Researcher: The target is precorrin-2 dehydrogenase from Tissierellia bacterium.

Target sequence: MRYPMMVDLSEKIVKIMGGGEVARRKGLALRKYCNHLYVIAPEINRDLEFANCIYSEVKEEHLNDADFVIICTNNESINERLAAACKERNIWYLLASDEKNSEIIFPGVLDLGELQFCVTTNGAYPALARQIKEDALIKYMKYDMEYLKELKTFRKIVIDNNLDKQLLYDVLDLNVEELKEYIGRYK

Starting minibinder: MTREERRVRLAKALAEFLEKRGDASDSDKSIIEALKAFIKGDLSSEALLEASRDNTNAYKIITYILTD

The two are predicted to dock like this:
Amino acid sequence: MRYPMMVDLSEKIVKIMGGGEVARRKGLALRKYCNHLYVIAPEINRDLEFANCIYSEVKEEHLNDADFVIICTNNESINERLAAACKERNIWYLLASDEKNSEIIFPGVLDLGELQFCVTTNGAYPALARQIKEDALIKYMKYDMEYLKELKTFRKIVIDNNLDKQLLYDVLDLNVEELKEYIGRYK
Amino acid sequence: MTREERRVRLAKALAEFLEKRGDASDSDKSIIEALKAFIKGDLSSEALLEASRDNTNAYKIITYILTD
């Protein structure tokens, strides 16, 4: 069973093997998280032009130096071969045609900046995961970048002045204007 | 709930959130008007996204609403 974790892909080499609609969705999902994204396929969806595109048939040598590989060609025989090669080389992989045999899957992601939500039912009930994300957005959208900046400021005040840490919880019901005013009382 | 109904529900929630902040910037006020127009069917998804482009917080949420 896969363990949920937050992975820093900014300096990792991530390679998408395939250039179709699945590759497009996976590549767009990684766009702001990975600085070294490669896409390898004879034809590559134009929405992926922001990545390092290699217009070529996919070969096992393309796995060299990859930290994480997304396998989504239109040829199942090639996909299975690439997955087997990844296992043999200890390269973590997502096999798009078969989540059951993938070492990594993408969760549902809601990214509010500093606050991030990841939701998955491991394929059991995608509608539930979607509903939970939407409910979380509505309930927690006030905890945006501006709010988190104020929380960081207040946390520093509490720590630096050795104040009662219960205060860190007490402020969370405030809107951003009330929070700024409250924090001002401690400056 | 249809996809369109979900988009309207989330757009309403965002508009209400921005209105309640009480310190609405000129950018926030512009986004609130765009959201209301979108809710009424008077503004396309593409136009809403473009209108939000310069408001970093709203743009992230609107992008999520319109693409998910």

Modeller: All structures and binding changes here are computed predictions, not measurements.

Researcher: Tell me plainly whether R to M at binder position 6, with K to R at 60, helps or harms predicted binding.

Modeller: Neither, really, so the starting design remains our reference. Binder M6 escapes the like charge of target R130 but gives up a salt bridge to E134. Binder R60 fits more closely against target D111, L112 and G113, yet approaches the positive K32. Gains and losses may cancel.

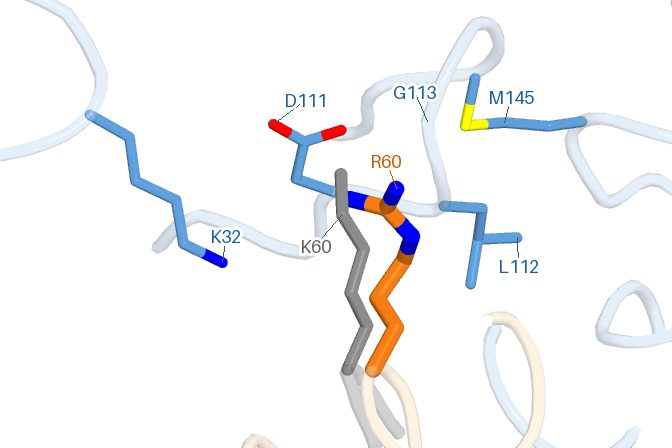
K to R at position 60 near target K32, D111 and L112, with the old side chain gray, the new orange and target residues blue. In every panel, a dashed line is a polar contact in that particular model; a bond that most other predictions lack is treated as absent in the text.

Researcher: Would Y to F at position 64 be preferred over the reference?

Modeller: Yes, it is predicted to bind far better and becomes the reference. The tyrosine lies against target L110, K133 and L137. In a shifted pose, phenylalanine keeps those, adds R130 and E134, and makes a backbone hydrogen bond to R130. Removing the hydroxyl probably lets the ring settle among leucines and the hydrocarbon stems of charged side chains.

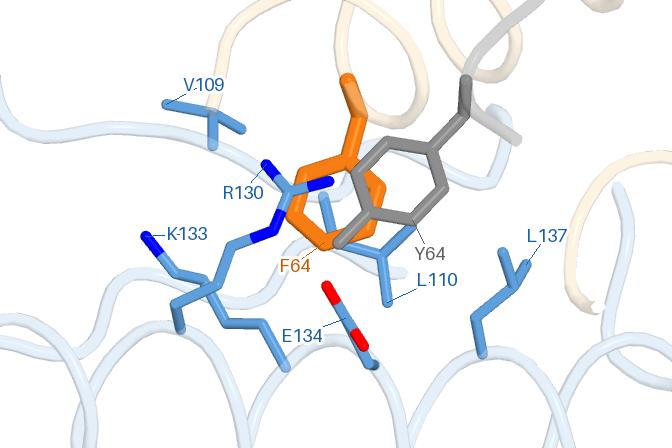
Y to F at position 64, with target L110, R130, K133, E134 and L137.

Researcher: Claim: T to K at position 63 improves modelled binding. Agree or disagree?

Modeller: Disagree; predicted binding is worse. The threonine only grazes target L28 and A29. Lysine rests on L28, while binder L49 loses its contact there. Trading a leucine pairing for a flexible, charged chain may be the cost.

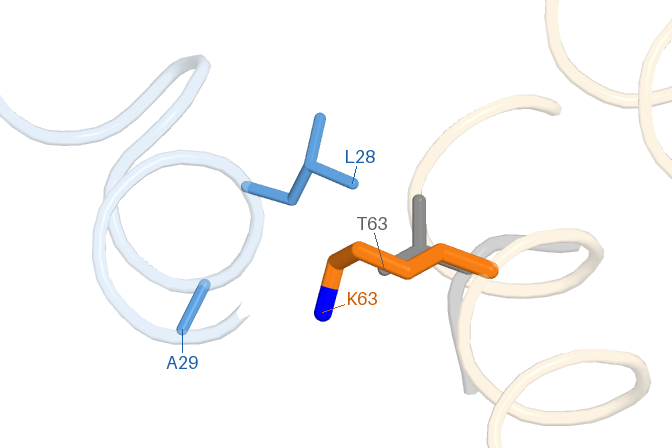
T to K at position 63, beside target L28 and A29.

Researcher: Do R to Q at position 6, L to I at 14 and I to T at 61 together help or harm?

Modeller: They harm predicted binding greatly. Binder position 6 trades its salt bridge with target E134 for a hydrogen bond and packing, and position 14 stays marginal. Binder I61 sits against target L112 and L137, which the smaller threonine hardly reaches. Lost charge pairing and lost packing could both contribute.

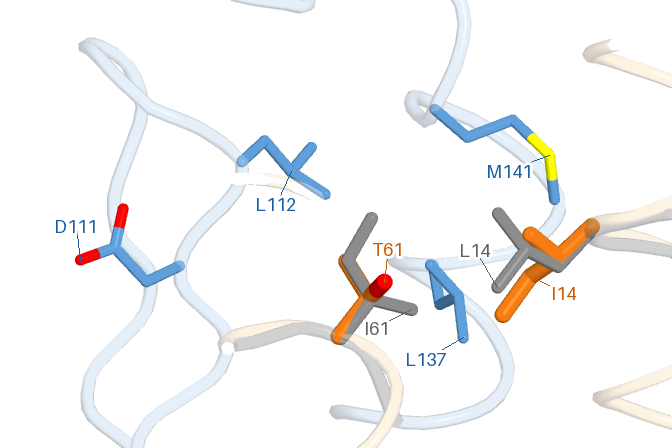
I to T at position 61 and L to I at 14, with target L112, L137 and M141.

Researcher: Would a mutant with N to F at position 57, K to R at 60 and F to L at 64 be preferred?

Modeller: No, the reference is expected to bind better. Binder F57 gains contact with target L112 and D144, and binder R60 keeps the bridge to target D111 while hydrogen bonding to Y33. But leucine at 64 loses the ring's packing against target R130, E134 and L137, which may outweigh those gains.

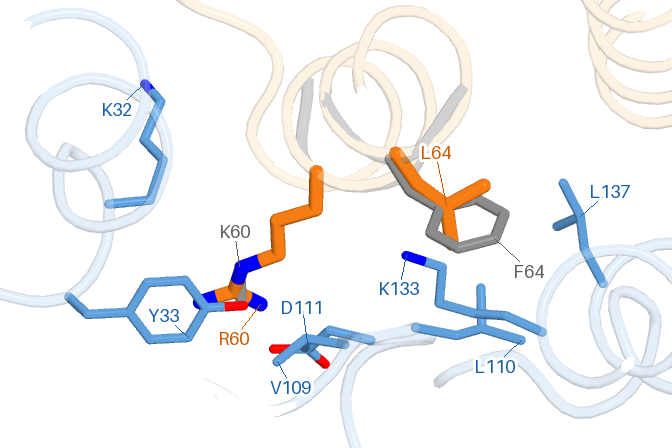
F to L at position 64 and K to R at 60, with target Y33, L110, D111 and K133.

Researcher: Claim: R to Y at position 6 gives a better predicted binder. Agree or disagree?

Modeller: Disagree; it comes out far worse in the model. The arginine's salt bridge to target E134 is unavailable to tyrosine, but the mutant cannot be placed reliably, so no new contacts explain the drop.

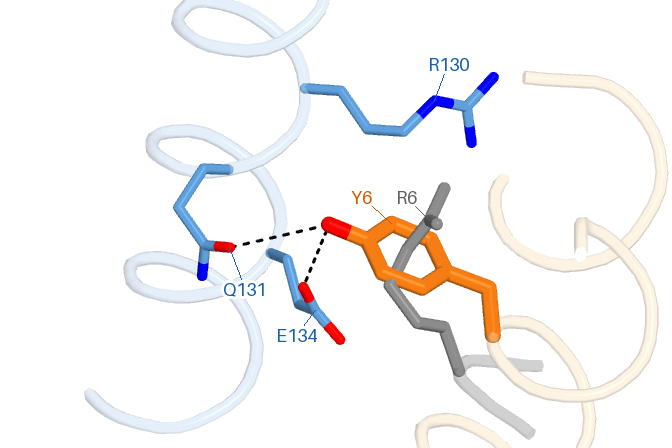
R to Y at position 6, with target R130, Q131 and E134.

Researcher: Tell me whether R to K at position 21, with N to D at 57, helps or harms.

Modeller: It helps predicted binding, and both mutations enter the reference. Binder R21 pairs with target D144 alone, whereas lysine bridges D144 and E146. Binder position 57 only brushes the target before and after. Better pairing with this acidic loop is a plausible cause, though neither mutation appears alone.

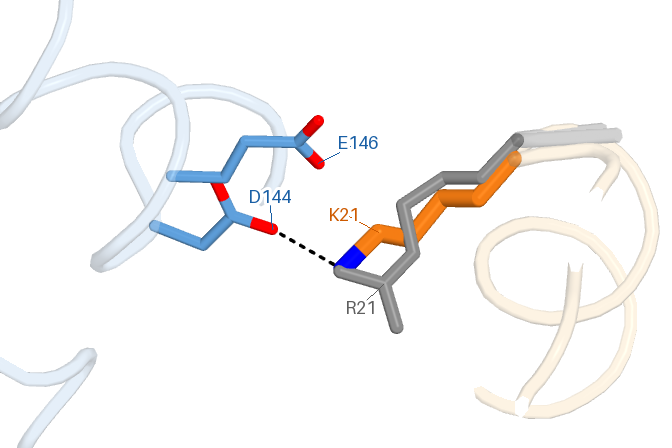
R to K at position 21, with target D144 and E146.

Researcher: Would R to F at position 9, with K to L at 60, engage the target better?

Modeller: No, the prediction favors the reference. Binder R9 has no stable partner here, and phenylalanine finds target I138. Leucine at 60 still touches target Y33 and D111 and adds K32, but cannot make lysine's salt bridge to D111. A greasy group against that carboxylate is probably a poor exchange.

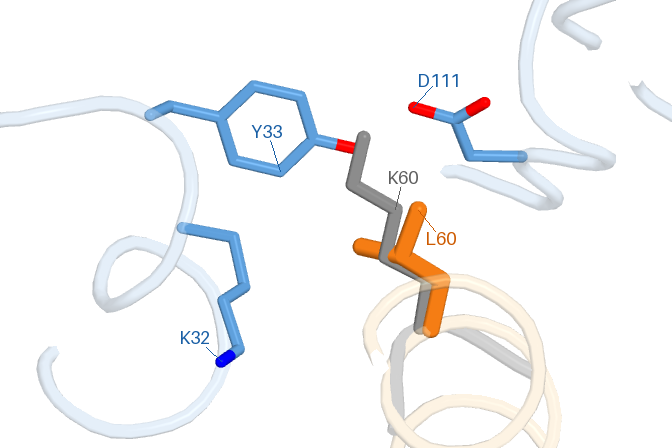
K to L at position 60, with target K32, Y33 and D111.

Researcher: Claim: A to E at position 13, A to G at 34 and T to P at 56 improve computed binding. Agree?

Modeller: Disagree; computed binding is much worse. Binder E13 leans on target I138, which alanine only skims, but proline loses the threonine's contact with target K32. Binder position 34 stays off the interface. Glycine and proline both tend to destabilize helices, so the fold may suffer too.

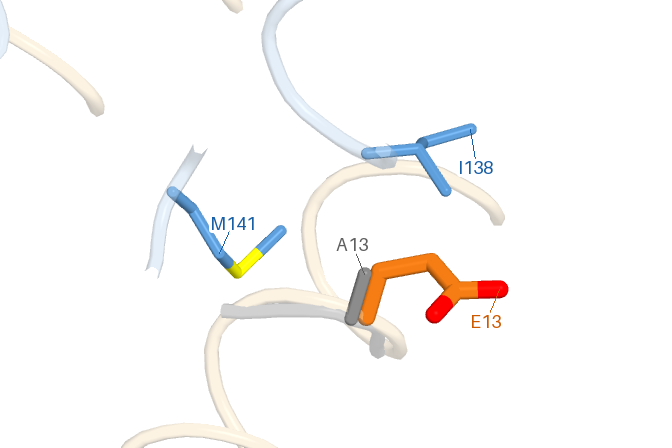
A to E at position 13, with target I138 and M141.

Researcher: Does A to L at position 13, with L to F at 14, help or harm?

Modeller: It harms modelled binding. Binder L13 gains packing against target I138, while position 14 still scarcely meets target M141. Binder L10 and I61 both lose target L137, and binder F17 loses target D144. The added bulk may disturb how the neighboring side chains sit.

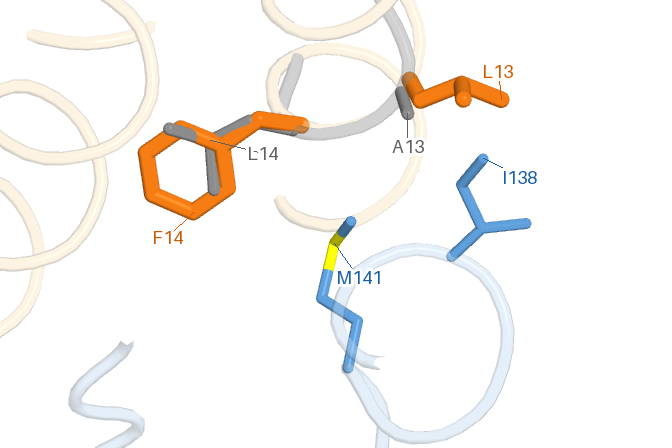
A to L at position 13 and L to F at 14, with target I138 and M141.

Researcher: Would T to Q at position 56 be preferred over the reference?

Modeller: No, the reference is predicted to bind better. Both side chains lie against target K32, so the contacts leave the difference unexplained.

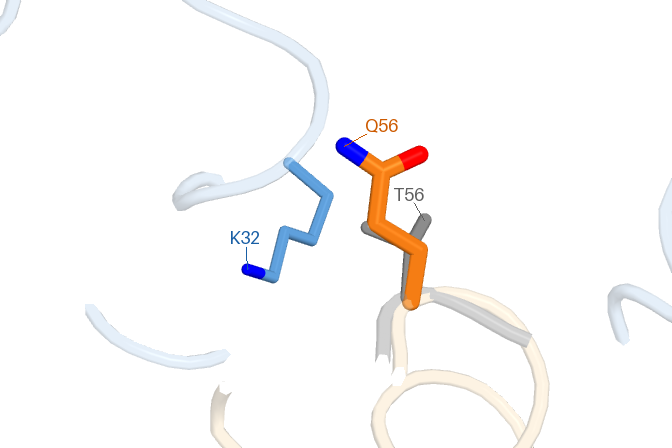
T to Q at position 56, beside target K32.

Researcher: Claim: Y to L at position 59, with D to E at 68, beats the reference. Agree or disagree?

Modeller: Disagree; expected binding is far worse. Binder Y59 hydrogen bonds to the backbone of target L28 and rests against R31 and K32; leucine keeps none of this. Binder position 68 swaps contact with target R130 for a salt bridge to K133. The pose moves, and binder K21 loses target D144. The tyrosine may help hold the reference's orientation.

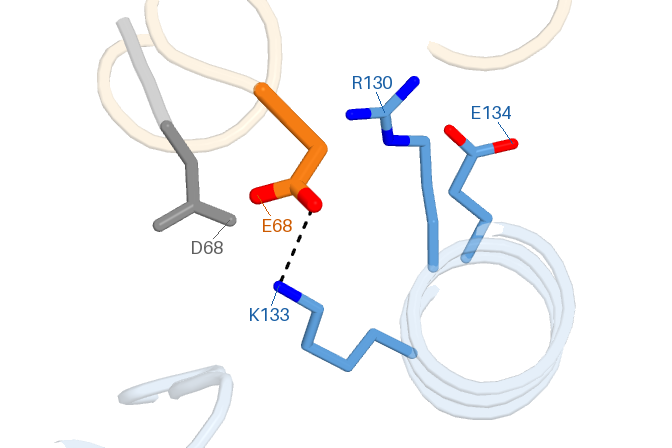
D to E at position 68, with target R130, K133 and E134 and the old binder overlaid on the new pose.

Researcher: Plainly, does D to K at position 23 help or harm?

Modeller: Neither; predicted binding is about equal, and the reference stays. Neither residue in this binder loop holds a lasting target contact, which may be why reversing the charge matters little.

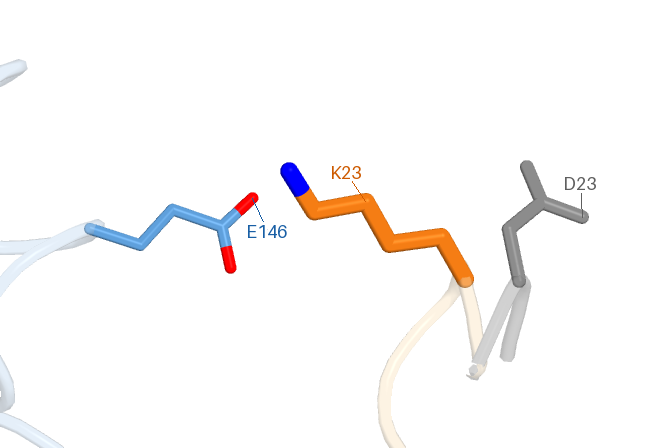
D to K at position 23, with target E146.

Researcher: Would A to S at position 11, with T to P at 56, be preferred?

Modeller: No, the reference binds better in the model. Binder position 11 has no regular partner either way. Proline again loses target K32, and just grazes M145. The binder repositions, breaking its K21 bridge to target D144 and bringing its own D57 against that acid. Proline lacks a backbone amide hydrogen and may distort the fourth helix.

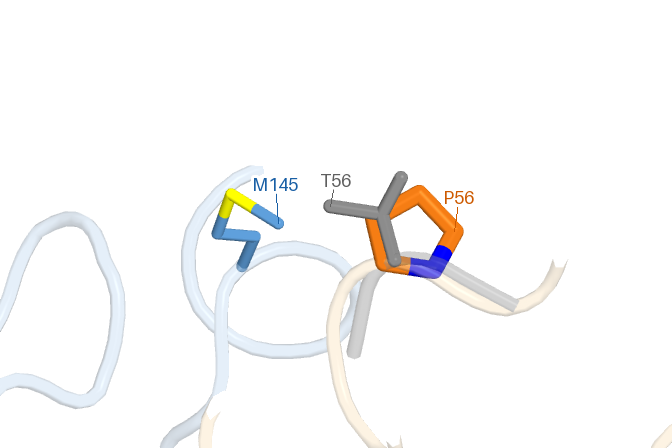
T to P at position 56, with target M145 and the old binder overlaid on the new pose.

Researcher: Claim: D to E at position 28, E to D at 50 and I to K at 61 improve predicted binding. Agree?

Modeller: Agree, it is predicted to bind better, and all three join the reference. Binder K61 keeps isoleucine's contacts with target L112 and L137, adds packing and a hydrogen bond to the backbone at M141, and bridges to D144, which binder K21 releases. Binder position 50 remains unengaged, while the previously free position 28 nears the like charge of target E146. Lysine's long stem and charged tip seem the likeliest explanation, though this mutant cannot isolate them.

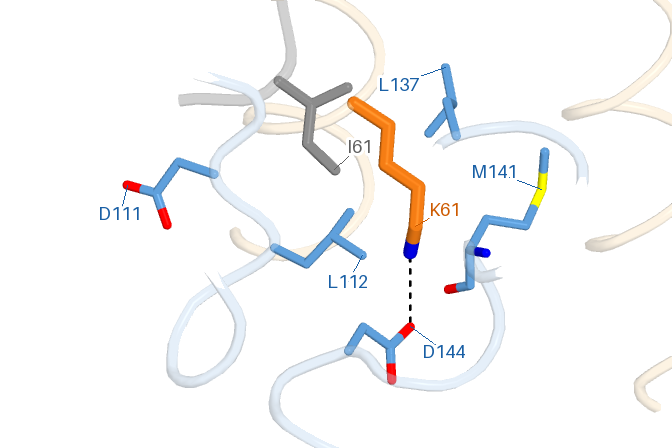
I to K at position 61, with target L112, L137, M141 and D144.

Researcher: Does E to Q at position 19 help or harm?

Modeller: It harms computed binding. Neither side chain engages the target steadily. Elsewhere, binder L10, K21 and L49 regain contacts, while binder T56 and D57 lose packing against target M145 and D144 respectively. These mixed changes offer no clear cause.

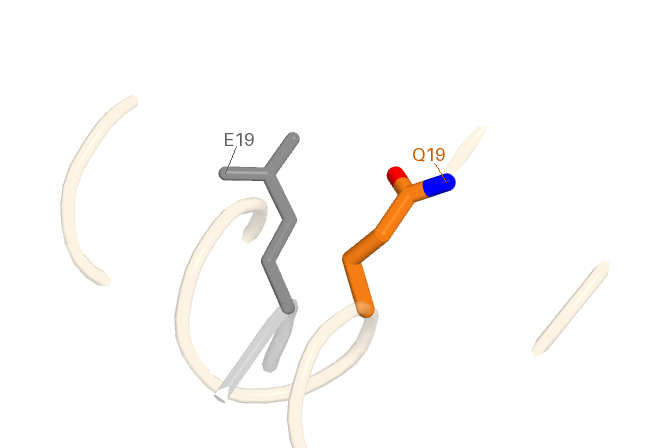
E to Q at position 19, with no target residue near enough to draw.

Researcher: Which design is best overall?

Modeller: The one carrying Y to F at position 64, R to K at 21, N to D at 57, D to E at 28, E to D at 50 and I to K at 61. It is predicted to bind far better than the start, with a confidently modelled interface.

Final sequence: MTREERRVRLAKALAEFLEKKGDASDSEKSIIEALKAFIKGDLSSEALLDASRDNTDAYKKITFILTD

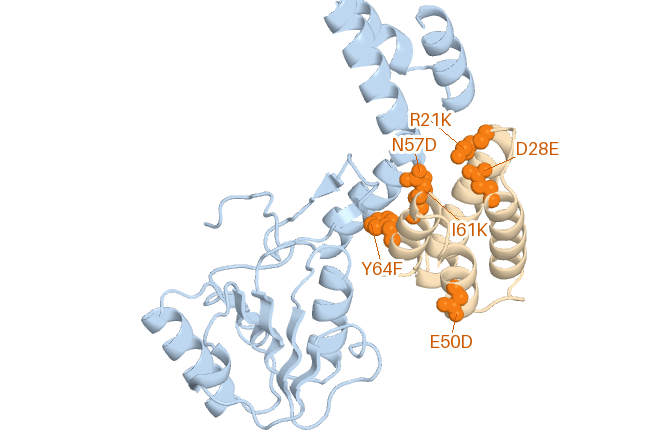
The whole final complex, with the target pale blue, the binder pale orange and side chains that differ from the start as orange spheres.

Researcher: What does this target want from a binder?

Modeller: The predictions favor a nonpolar center edged with positive charges. On the binder's fourth helix, phenylalanine at 64 covers target L110, L137 and their neighbors, and its advantage over tyrosine is the clearest single gain. Lysine at 61 appears to supply both packing and a partner for target D144, while a positive residue at 60 meets target D111.

On the binder's first helix, hydrophobic L10 and F17 cover target I138 and M141 respectively. Binder R6, R9 and K21 pair in turn with target E134, D135 and E146.

The predictions disfavor tyrosine at binder position 6, glutamine at 19 or 56, and lysine at 63. Combined mutants also suggest, less certainly, avoiding proline at 56, extra bulk at 13 and 14, leucine at 60, and smaller side chains at 59, 61 or 64.